# Side-chain swaps in a nanobody against ZapA

The surface this nanobody covers is helical and rich in charge, with a run of acidic side chains lying beside a small hydrophobic patch. It belongs to the cell division protein ZapA from Alphaproteobacteria, and the binder meets it with CDR2, CDR3 and part of its framework.

Target sequence: MAKVNITINGRRYALGCDDGEEERLSVLGQKLDNRIKDLANQFGQIGDLRLLVMAGITMMDELEDTDNLVEQKAERLAADVRRASEDAVNAARRQQSEASKTLLGAAKRIQSIANKIDRAQ

Starting nanobody: QVQLVESGGGLVQAGGSLRLSCGASGTDVSGYGMGWYRQASGKQRELVASIGLSGRMLYADSVKGRFTISRDNAKNTVYLQMNSLKPEDTAVYYCKARRVFSADGSEYWGQGTQVTVSS

The two are predicted to dock like this:
């Protein structure tokens, strides 16, 4: 078990972590501190607790936009799959129609030959 | 009363650029999450870009690298710089403001500005 100190708005917080996770937590702490500093610049030094609550709410709000973008991508992918499926079905129908025309043509030629044979006898 | 007014739309050739502006009145945009949405004819309205209170920017995959959202709190305005425009970018573009720190979670929309990209 290891410990890391992170600094948020000028105050240190000691966090326990798994061995080897110190750098990751330090990076995440710095990202959080950057968000806190941005909010303090916008709204003033209104207290660490209030700034942390605002940062949390802001991150949740941003997650909603991220979720929206993920859903938009999923809808586009679903539409692409549906279009590809429709194109494949239409291509198969065209192949079947062409095969039917070829078979009908062959049948007509066979009948014509048969008719000529009947007349010769 | 909060009002958002979009401007800067128009007709442009493919490969061209436009800069949309969203001017706000009745409030400071600094207290809002801001976003640009678009709606092409016959399509659902979709999120194009957003900028959060802390300045985090998010973009739809279809516009990454071409569009840039920004906010000027002094001018109470949000911008969408649109470069390398394509015919598929043709849509009505809407500005949205969401009050993040409000009990009612108020959202406000502009009237929209038409962007038409000709091939």
């Amino acid at each position: 078990m290891a410990k890391v100190n992170i600094t948020i708005n000028g105050r240190r917080y000691a966090l326990g972590c798994d061995d080897g996770e110190e750098e990751r937590l330090s990076v995440l702490g710095q990202k959080l501190d950057n968000r806190i500093k941005d909010l303090a610049n916008q709204f003033g030094q209104i207290g660490d607790l209030r700034l942390l609550v605002m940062a949390g709410i802001t991150m949740m709000d941003e997650l909603e936009d991220t979720d929206n973008l993920v859903e938009q991508k999923a809808e586009r992918l679903a539409a692409d799959v549906r279009r590809a499926s429709e194109d494949a079905v239409n291509a198969a129908r065209r192949q079947q129609s062409e095969a039917s025309k070829t078979l009908l043509g062959a049948a007509k030629r066979i009948q014509s030959i048969a008719n000529k044979i009947d007349r010769a006898q | 009363q909060v009002q958002l007014v979009e401007s800067g739309g128009g007709l442009v050739q493919a490969g061209g650029s436009l800069r949309l502006s969203c001017g706000a009145s009745g409030t400071d945009v600094s207290g809002y999450g801001m976003g640009w949405y678009r709606q092409a004819s016959g399509k659902q309205r979709e999120l194009v870009a957003s900028i959060g209170l802390s300045g985090r920017m998010l973009y739809a995959d279809s516009v990454k690298g071409r569009f840039t959202i920004s906010r000027d709190n002094a001018k109470n305005t949000v911008y969408l710089q649109m470069n390398s425009l394509k015919p598929e970018d043709t849509a009505v573009y809407y500005c949205k403001a969401r009050r993040v720190f409000s009990a009612d979670g108020s959202e406000y929309w502009g009237q929209g500005t038409q962007v038409t990209v000709s091939s």

All structures and changes in binding described here come from computation, not experiment. Numbering runs sequentially along each chain, with no antibody scheme. Each round alters the template, meaning the best design so far, and is judged against it.

## Round 1: Gly52→Arg

With Gly52→Arg in CDR2, the nanobody is predicted to bind far more weakly. The glycine only grazes the target's Glu62, and the variant has no reliable docked position. Arginine suits the local charge, so lack of room is the likelier problem.

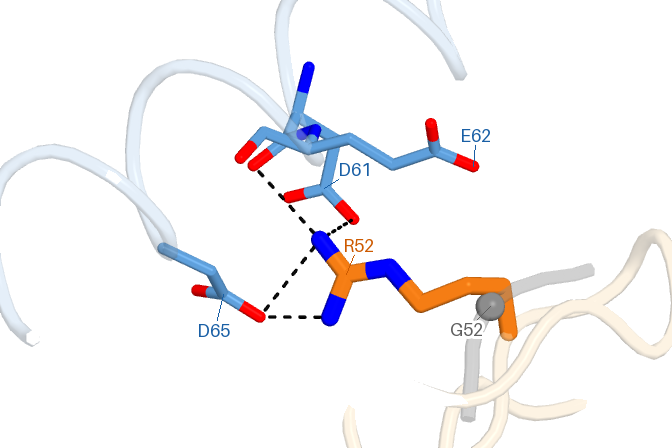
Gly52→Arg near ZapA's Asp61, Glu62 and Asp65, with the old residue gray, the new one orange and the target blue. These views use one predicted model apiece and draw its polar contacts as dashes; the text follows the consensus of the predictions, so the two can differ.

## Round 2: Leu58→His

Leu58→His, also in CDR2, is expected to give a weaker binder. Leucine rests against the target's Asp65, whereas the histidine variant cannot be placed with confidence. A flat ring may fit this spot less well than a branched chain.

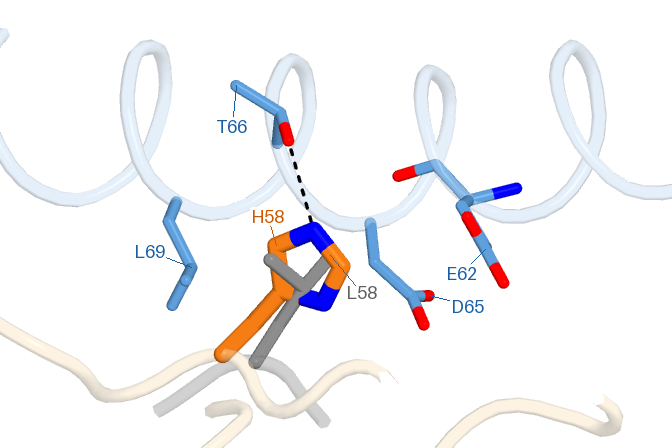
Leu58→His beside ZapA's Glu62, Asp65, Thr66 and Leu69.

## Round 3: Val100→Trp

The CDR3 swap Val100→Trp is predicted to weaken binding. Tryptophan keeps valine's contact with the target's Asp61 and reaches Ile57, while the binder's Leu53 settles against ZapA's Thr58. However, the binder's Ser54 loses its hydrogen bond to Glu62, suggesting that the large ring shifts the fit.

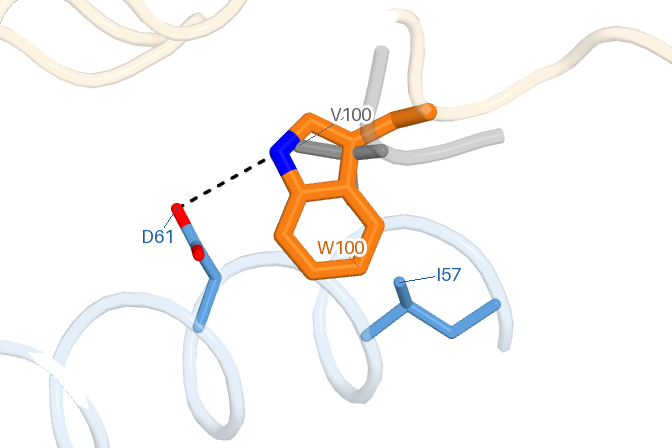
Val100→Trp with ZapA's Ile57 and Asp61.

## Round 4: Ser50→Asp

Ser50→Asp in CDR2 is expected to make a much weaker binder. The serine hydrogen-bonds to the target's Asp65. Aspartate would set one negative charge against another, and no convincing complex emerges.

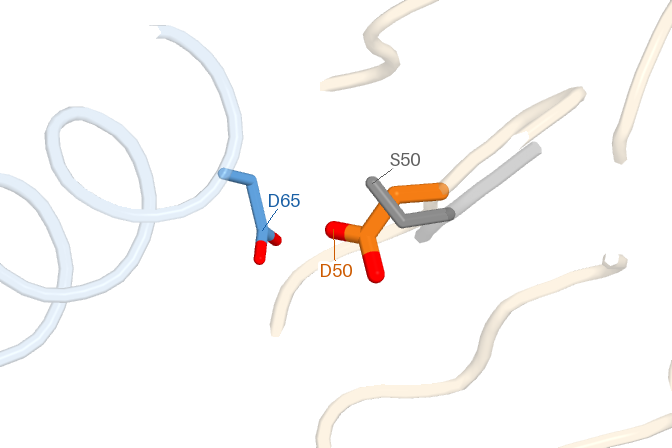
Ser50→Asp next to ZapA's Asp65.

## Round 5: Gly31→Pro/Val100→Ile

This pair, Gly31→Pro/Val100→Ile, is predicted to bind more weakly. Position 31 in CDR1 has no lasting target contact either way, and isoleucine leans on ZapA's Asp61 as valine does. The framework's Glu46 loses its salt bridge to the target's Arg76, but neither swap clearly accounts for that.

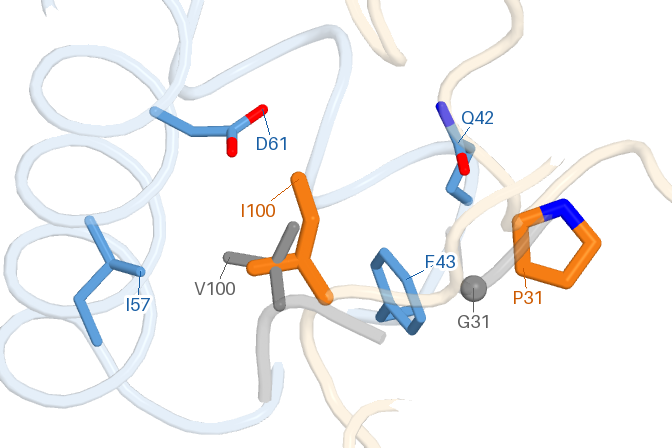
Gly31→Pro/Val100→Ile with ZapA's Gln42, Phe43, Ile57 and Asp61.

## Round 6: Ser50→Tyr

Predicted binding falls sharply with Ser50→Tyr, and the docking becomes uncertain. Tyrosine keeps a hydroxyl but carries it on a long, bulky ring, probably unable to reproduce serine's bond to the target's Asp65.

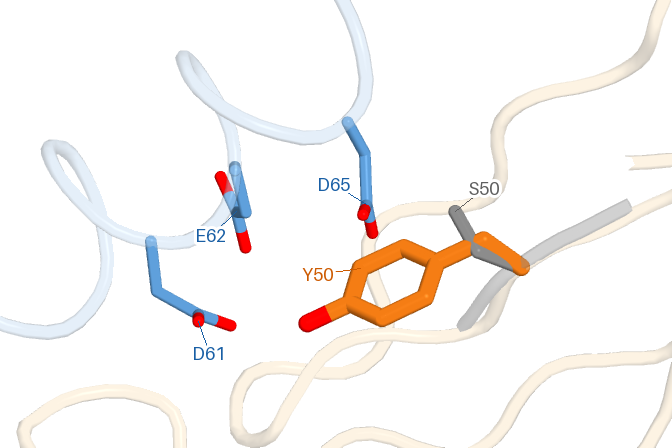
Ser50→Tyr laid onto the earlier design's pose, near ZapA's Asp61, Glu62 and Asp65.

## Round 7: Leu53→Asn/Arg56→Leu

Changing CDR2 by Leu53→Asn/Arg56→Leu is expected to yield a weaker binder. The backbone hydrogen bond at position 53 moves from the target's Gln42 to Glu62, and Leu56 merely brushes Glu62, where arginine forms a salt bridge. In CDR3, Arg99 gains a hydrogen bond to Gln42 while Arg98 loses its salt bridge to ZapA's Asp65. The binder seems to reseat, and the swaps cannot be blamed separately.

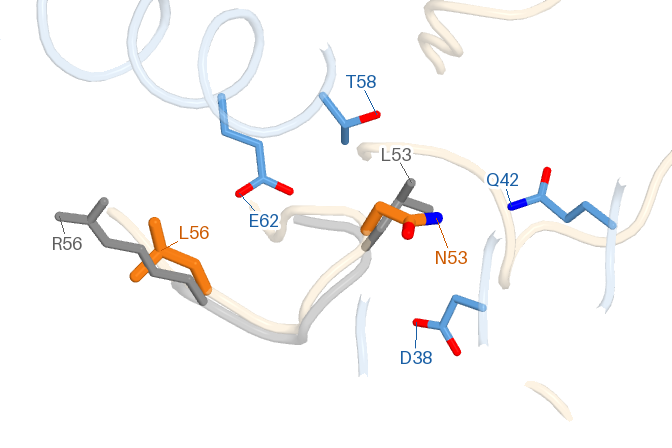
Leu53→Asn/Arg56→Leu, with the old binder laid onto the new pose, near ZapA's Asp38, Gln42, Thr58 and Glu62.

## Round 8: Ser30→Ile/Arg56→Ser

Ser30→Ile/Arg56→Ser leaves predicted binding about the same. In CDR1, isoleucine turns a glancing touch on the target's Gln42 into real packing. Ser56 gives up the salt bridge to Glu62 but hydrogen-bonds to ZapA's Arg35, whose charge opposes the old arginine's approach, and the binder's Ser54 now lies against Arg35 too. Gains and losses may cancel, and the template stays.

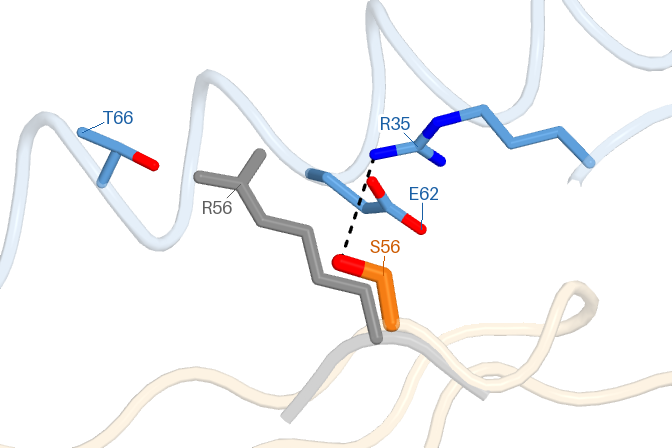
Arg56→Ser among ZapA's Arg35, Glu62 and Thr66.

## Round 9: Gly52→Val/Leu58→Phe

The nanobody carrying Gly52→Val/Leu58→Phe is predicted to bind more weakly. Both swaps add bulk to CDR2, opposite the target's Glu62 and Asp65, and the model finds no dependable arrangement. Crowding at either position is plausible.

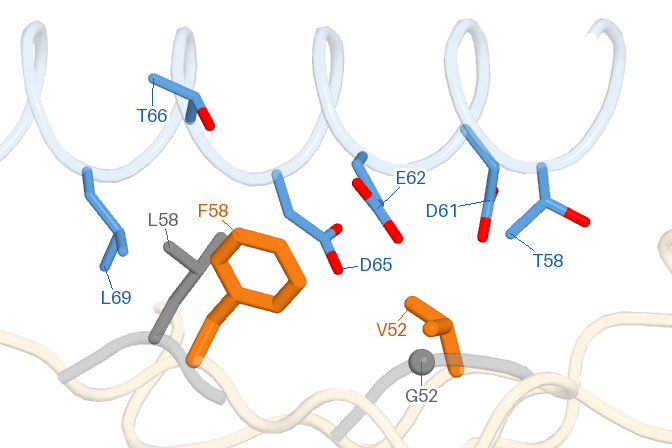
Gly52→Val/Leu58→Phe with ZapA's Thr58, Asp61, Glu62, Asp65, Thr66 and Leu69.

## Round 10: Tyr59→His

Tyr59→His makes no appreciable difference to predicted binding. Either ring at this CDR2 position only skims the target's Leu69, so little seems to be at stake. The tyrosine is kept.

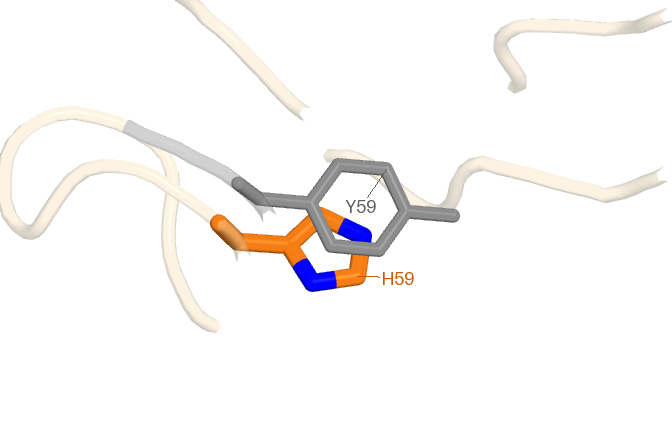
Tyr59→His, with no target residue close enough to be drawn.

## Round 11: Arg98→Lys/Phe101→Leu

With Arg98→Lys/Phe101→Leu in CDR3, binding is expected to hold roughly level. Lysine keeps the salt bridge to the target's Asp61 and trades Asp65 for Glu64, while leucine covers Met54 and Ile57 as phenylalanine does. The binder's Leu53 and Val100 also pick up ZapA's Thr58. Preserving charge and hydrophobicity appears sufficient, though the pair is not adopted.

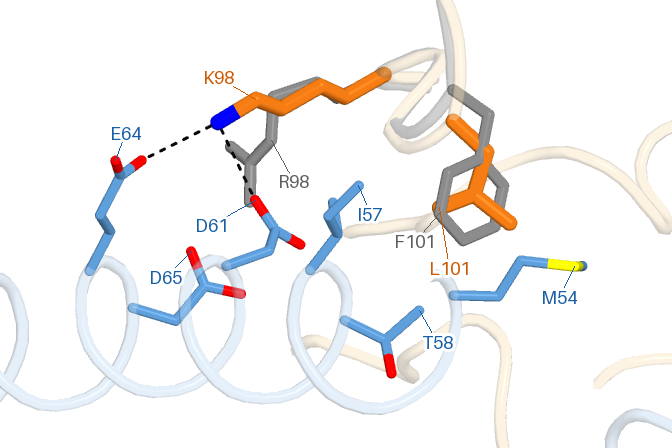
Arg98→Lys/Phe101→Leu with ZapA's Met54, Ile57, Thr58, Asp61, Glu64 and Asp65.

## Round 12: Val100→Lys

Val100→Lys is expected to be a weaker binder. Lysine could in principle pair with the target's Asp61, but valine's packing gives way to an unresolved binding mode. As with tryptophan, the larger side chain may fit poorly.

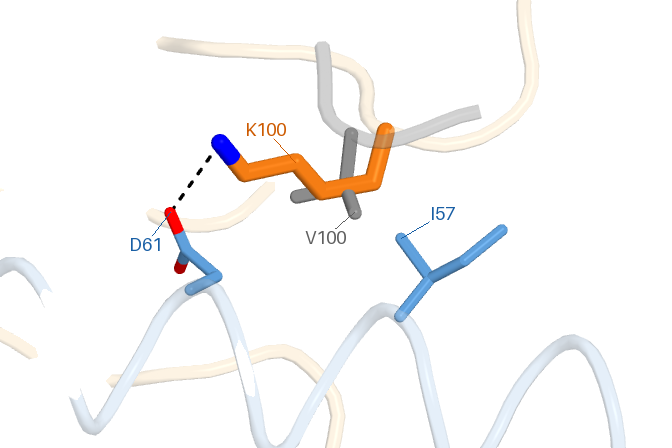
Val100→Lys beside ZapA's Ile57 and Asp61.

## Round 13: Leu53→Pro/Arg98→Asn

A large drop in predicted binding follows Leu53→Pro/Arg98→Asn, and no trustworthy complex is found. Proline constrains the backbone that hydrogen-bonds to the target's Gln42, and neutral asparagine cannot replace arginine's salt bridges to Asp61 and Asp65. Either could be responsible.

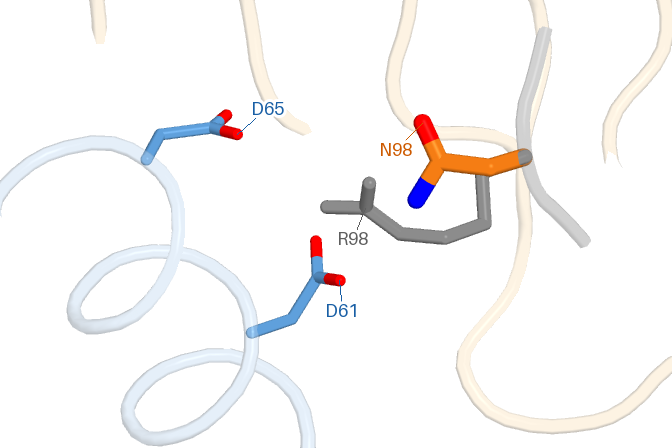
Arg98→Asn laid onto the earlier design's pose, near ZapA's Asp61 and Asp65.

## Round 14: Leu53→Val/Ser54→Val

The CDR2 pair Leu53→Val/Ser54→Val is predicted to bind more tightly and becomes the template. Val53 retains the backbone bond to the target's Gln42. Val54 exchanges serine's hydrogen bonds to Arg35 and Glu62 for packing against Arg35, Asp38 and Leu39, and the binder's Phe101 gains ZapA's Thr58. Covering a leucine and the carbon stems of charged residues may outweigh the polar bonds, although neither swap is tested alone.

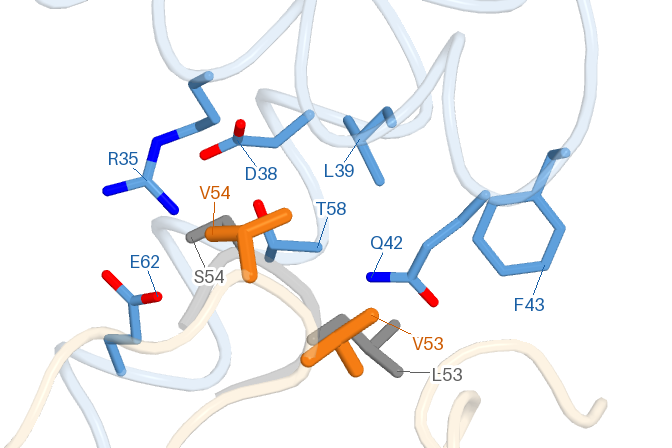
Leu53→Val/Ser54→Val with ZapA's Arg35, Asp38, Leu39, Gln42, Phe43, Thr58 and Glu62.

## Round 15: Ser50→Gly/Tyr59→Trp

On the new template, Ser50→Gly/Tyr59→Trp is expected to be a far weaker binder. Glycine forfeits the hydrogen bond to the target's Asp65, tryptophan still hardly reaches Leu69, and the binder's Glu46 gains contact with ZapA's Gln72. The missing hydroxyl is the natural suspect, given the other swaps at position 50, but tryptophan may contribute.

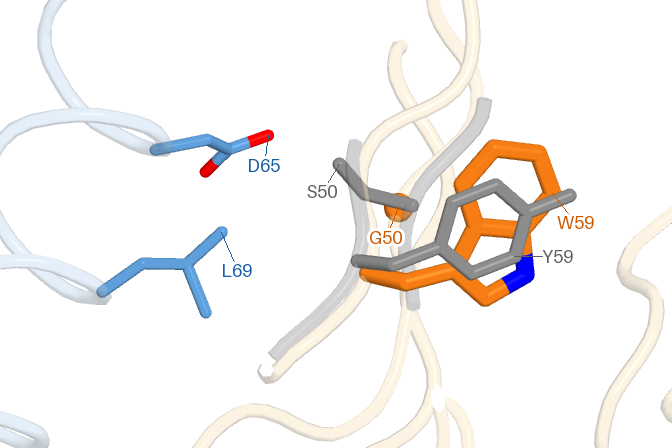
Ser50→Gly/Tyr59→Trp with ZapA's Asp65 and Leu69.

## Round 16: Ser50→Asp/Arg98→Asn

Ser50→Asp/Arg98→Asn is predicted to bind much more weakly. Both original side chains engage the target's Asp65, and the variant lacks a well-defined position. Adding an acid while removing a positive charge probably suits this acidic stretch badly, though Ser50→Asp alone gives a large predicted loss in round 4.

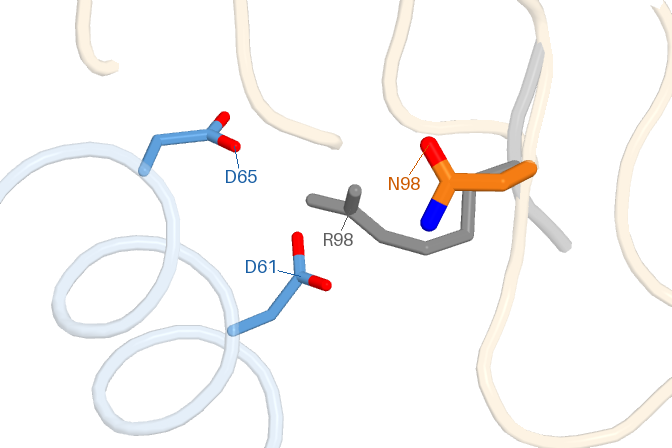
Arg98→Asn placed on the earlier design's pose, beside ZapA's Asp61 and Asp65.

## Round 17: Arg56→Val

Arg56→Val is expected to make a stronger binder and is carried forward. Valine keeps the packing on the target's Glu62 without the salt bridge, so the contacts alone do not explain the gain. An exposed ion pair may be worth little, and a compact side chain may sit more easily next to Val54. The earlier leucine and serine variants include other swaps, so they cannot settle this.

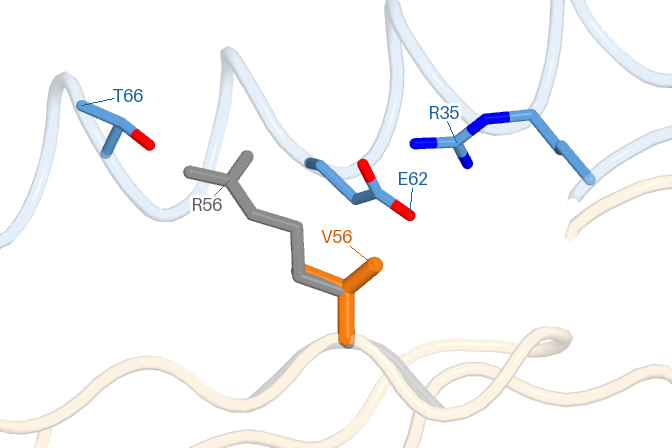
Arg56→Val among ZapA's Arg35, Glu62 and Thr66.

## The resulting design

The best design carries Leu53→Val/Ser54→Val/Arg56→Val. It is predicted to bind far more tightly than the starting nanobody, with moderate confidence in the modelled interface.

Final nanobody: QVQLVESGGGLVQAGGSLRLSCGASGTDVSGYGMGWYRQASGKQRELVASIGVVGVMLYADSVKGRFTISRDNAKNTVYLQMNSLKPEDTAVYYCKARRVFSADGSEYWGQGTQVTVSS

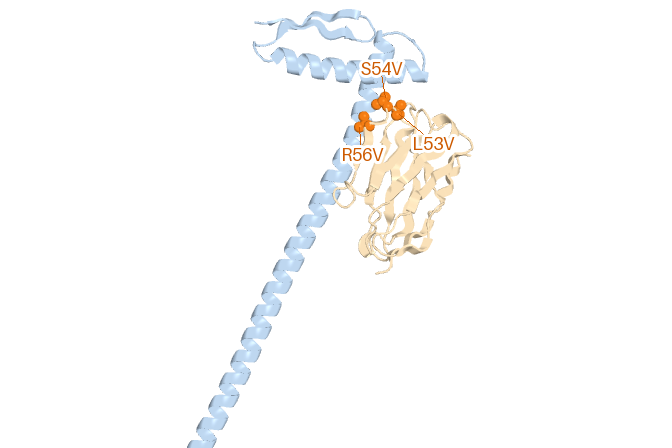
The whole final complex, with ZapA pale blue, the binder pale orange and the side chains that differ from the start as orange spheres.

## What this surface wants

At the acidic center, the predictions favor a small hydroxyl at binder position 50, facing the target's Asp65, and a positive side chain at 98, facing its Asp61 and Asp65. Nearby, they favor keeping Gly52 and the aliphatic Leu58 and Val100.

Toward the target's Arg35, Leu39, Gln42 and Glu62, they favor compact hydrophobic residues at 53, 54 and 56, with the backbone of 53 still bonding to Gln42. Position 101 suits a hydrophobe, with phenylalanine covering ZapA's Phe43, Met54, Ile57 and Thr58. The framework adds contacts that no swap tests directly: Leu47 lies on the target's Asp65, Asn68 and Leu69, and the binder's own Asp61 pairs with ZapA's Lys73.

The predictions argue against replacing Ser50, especially with an acid or a large ring, against extra bulk at 52 or 100, and against rings at 58. Neutralizing 98 also looks unfavorable, though it is only tried alongside other swaps. Acidic as this surface is, adding positive charge is no substitute for a side chain that fits.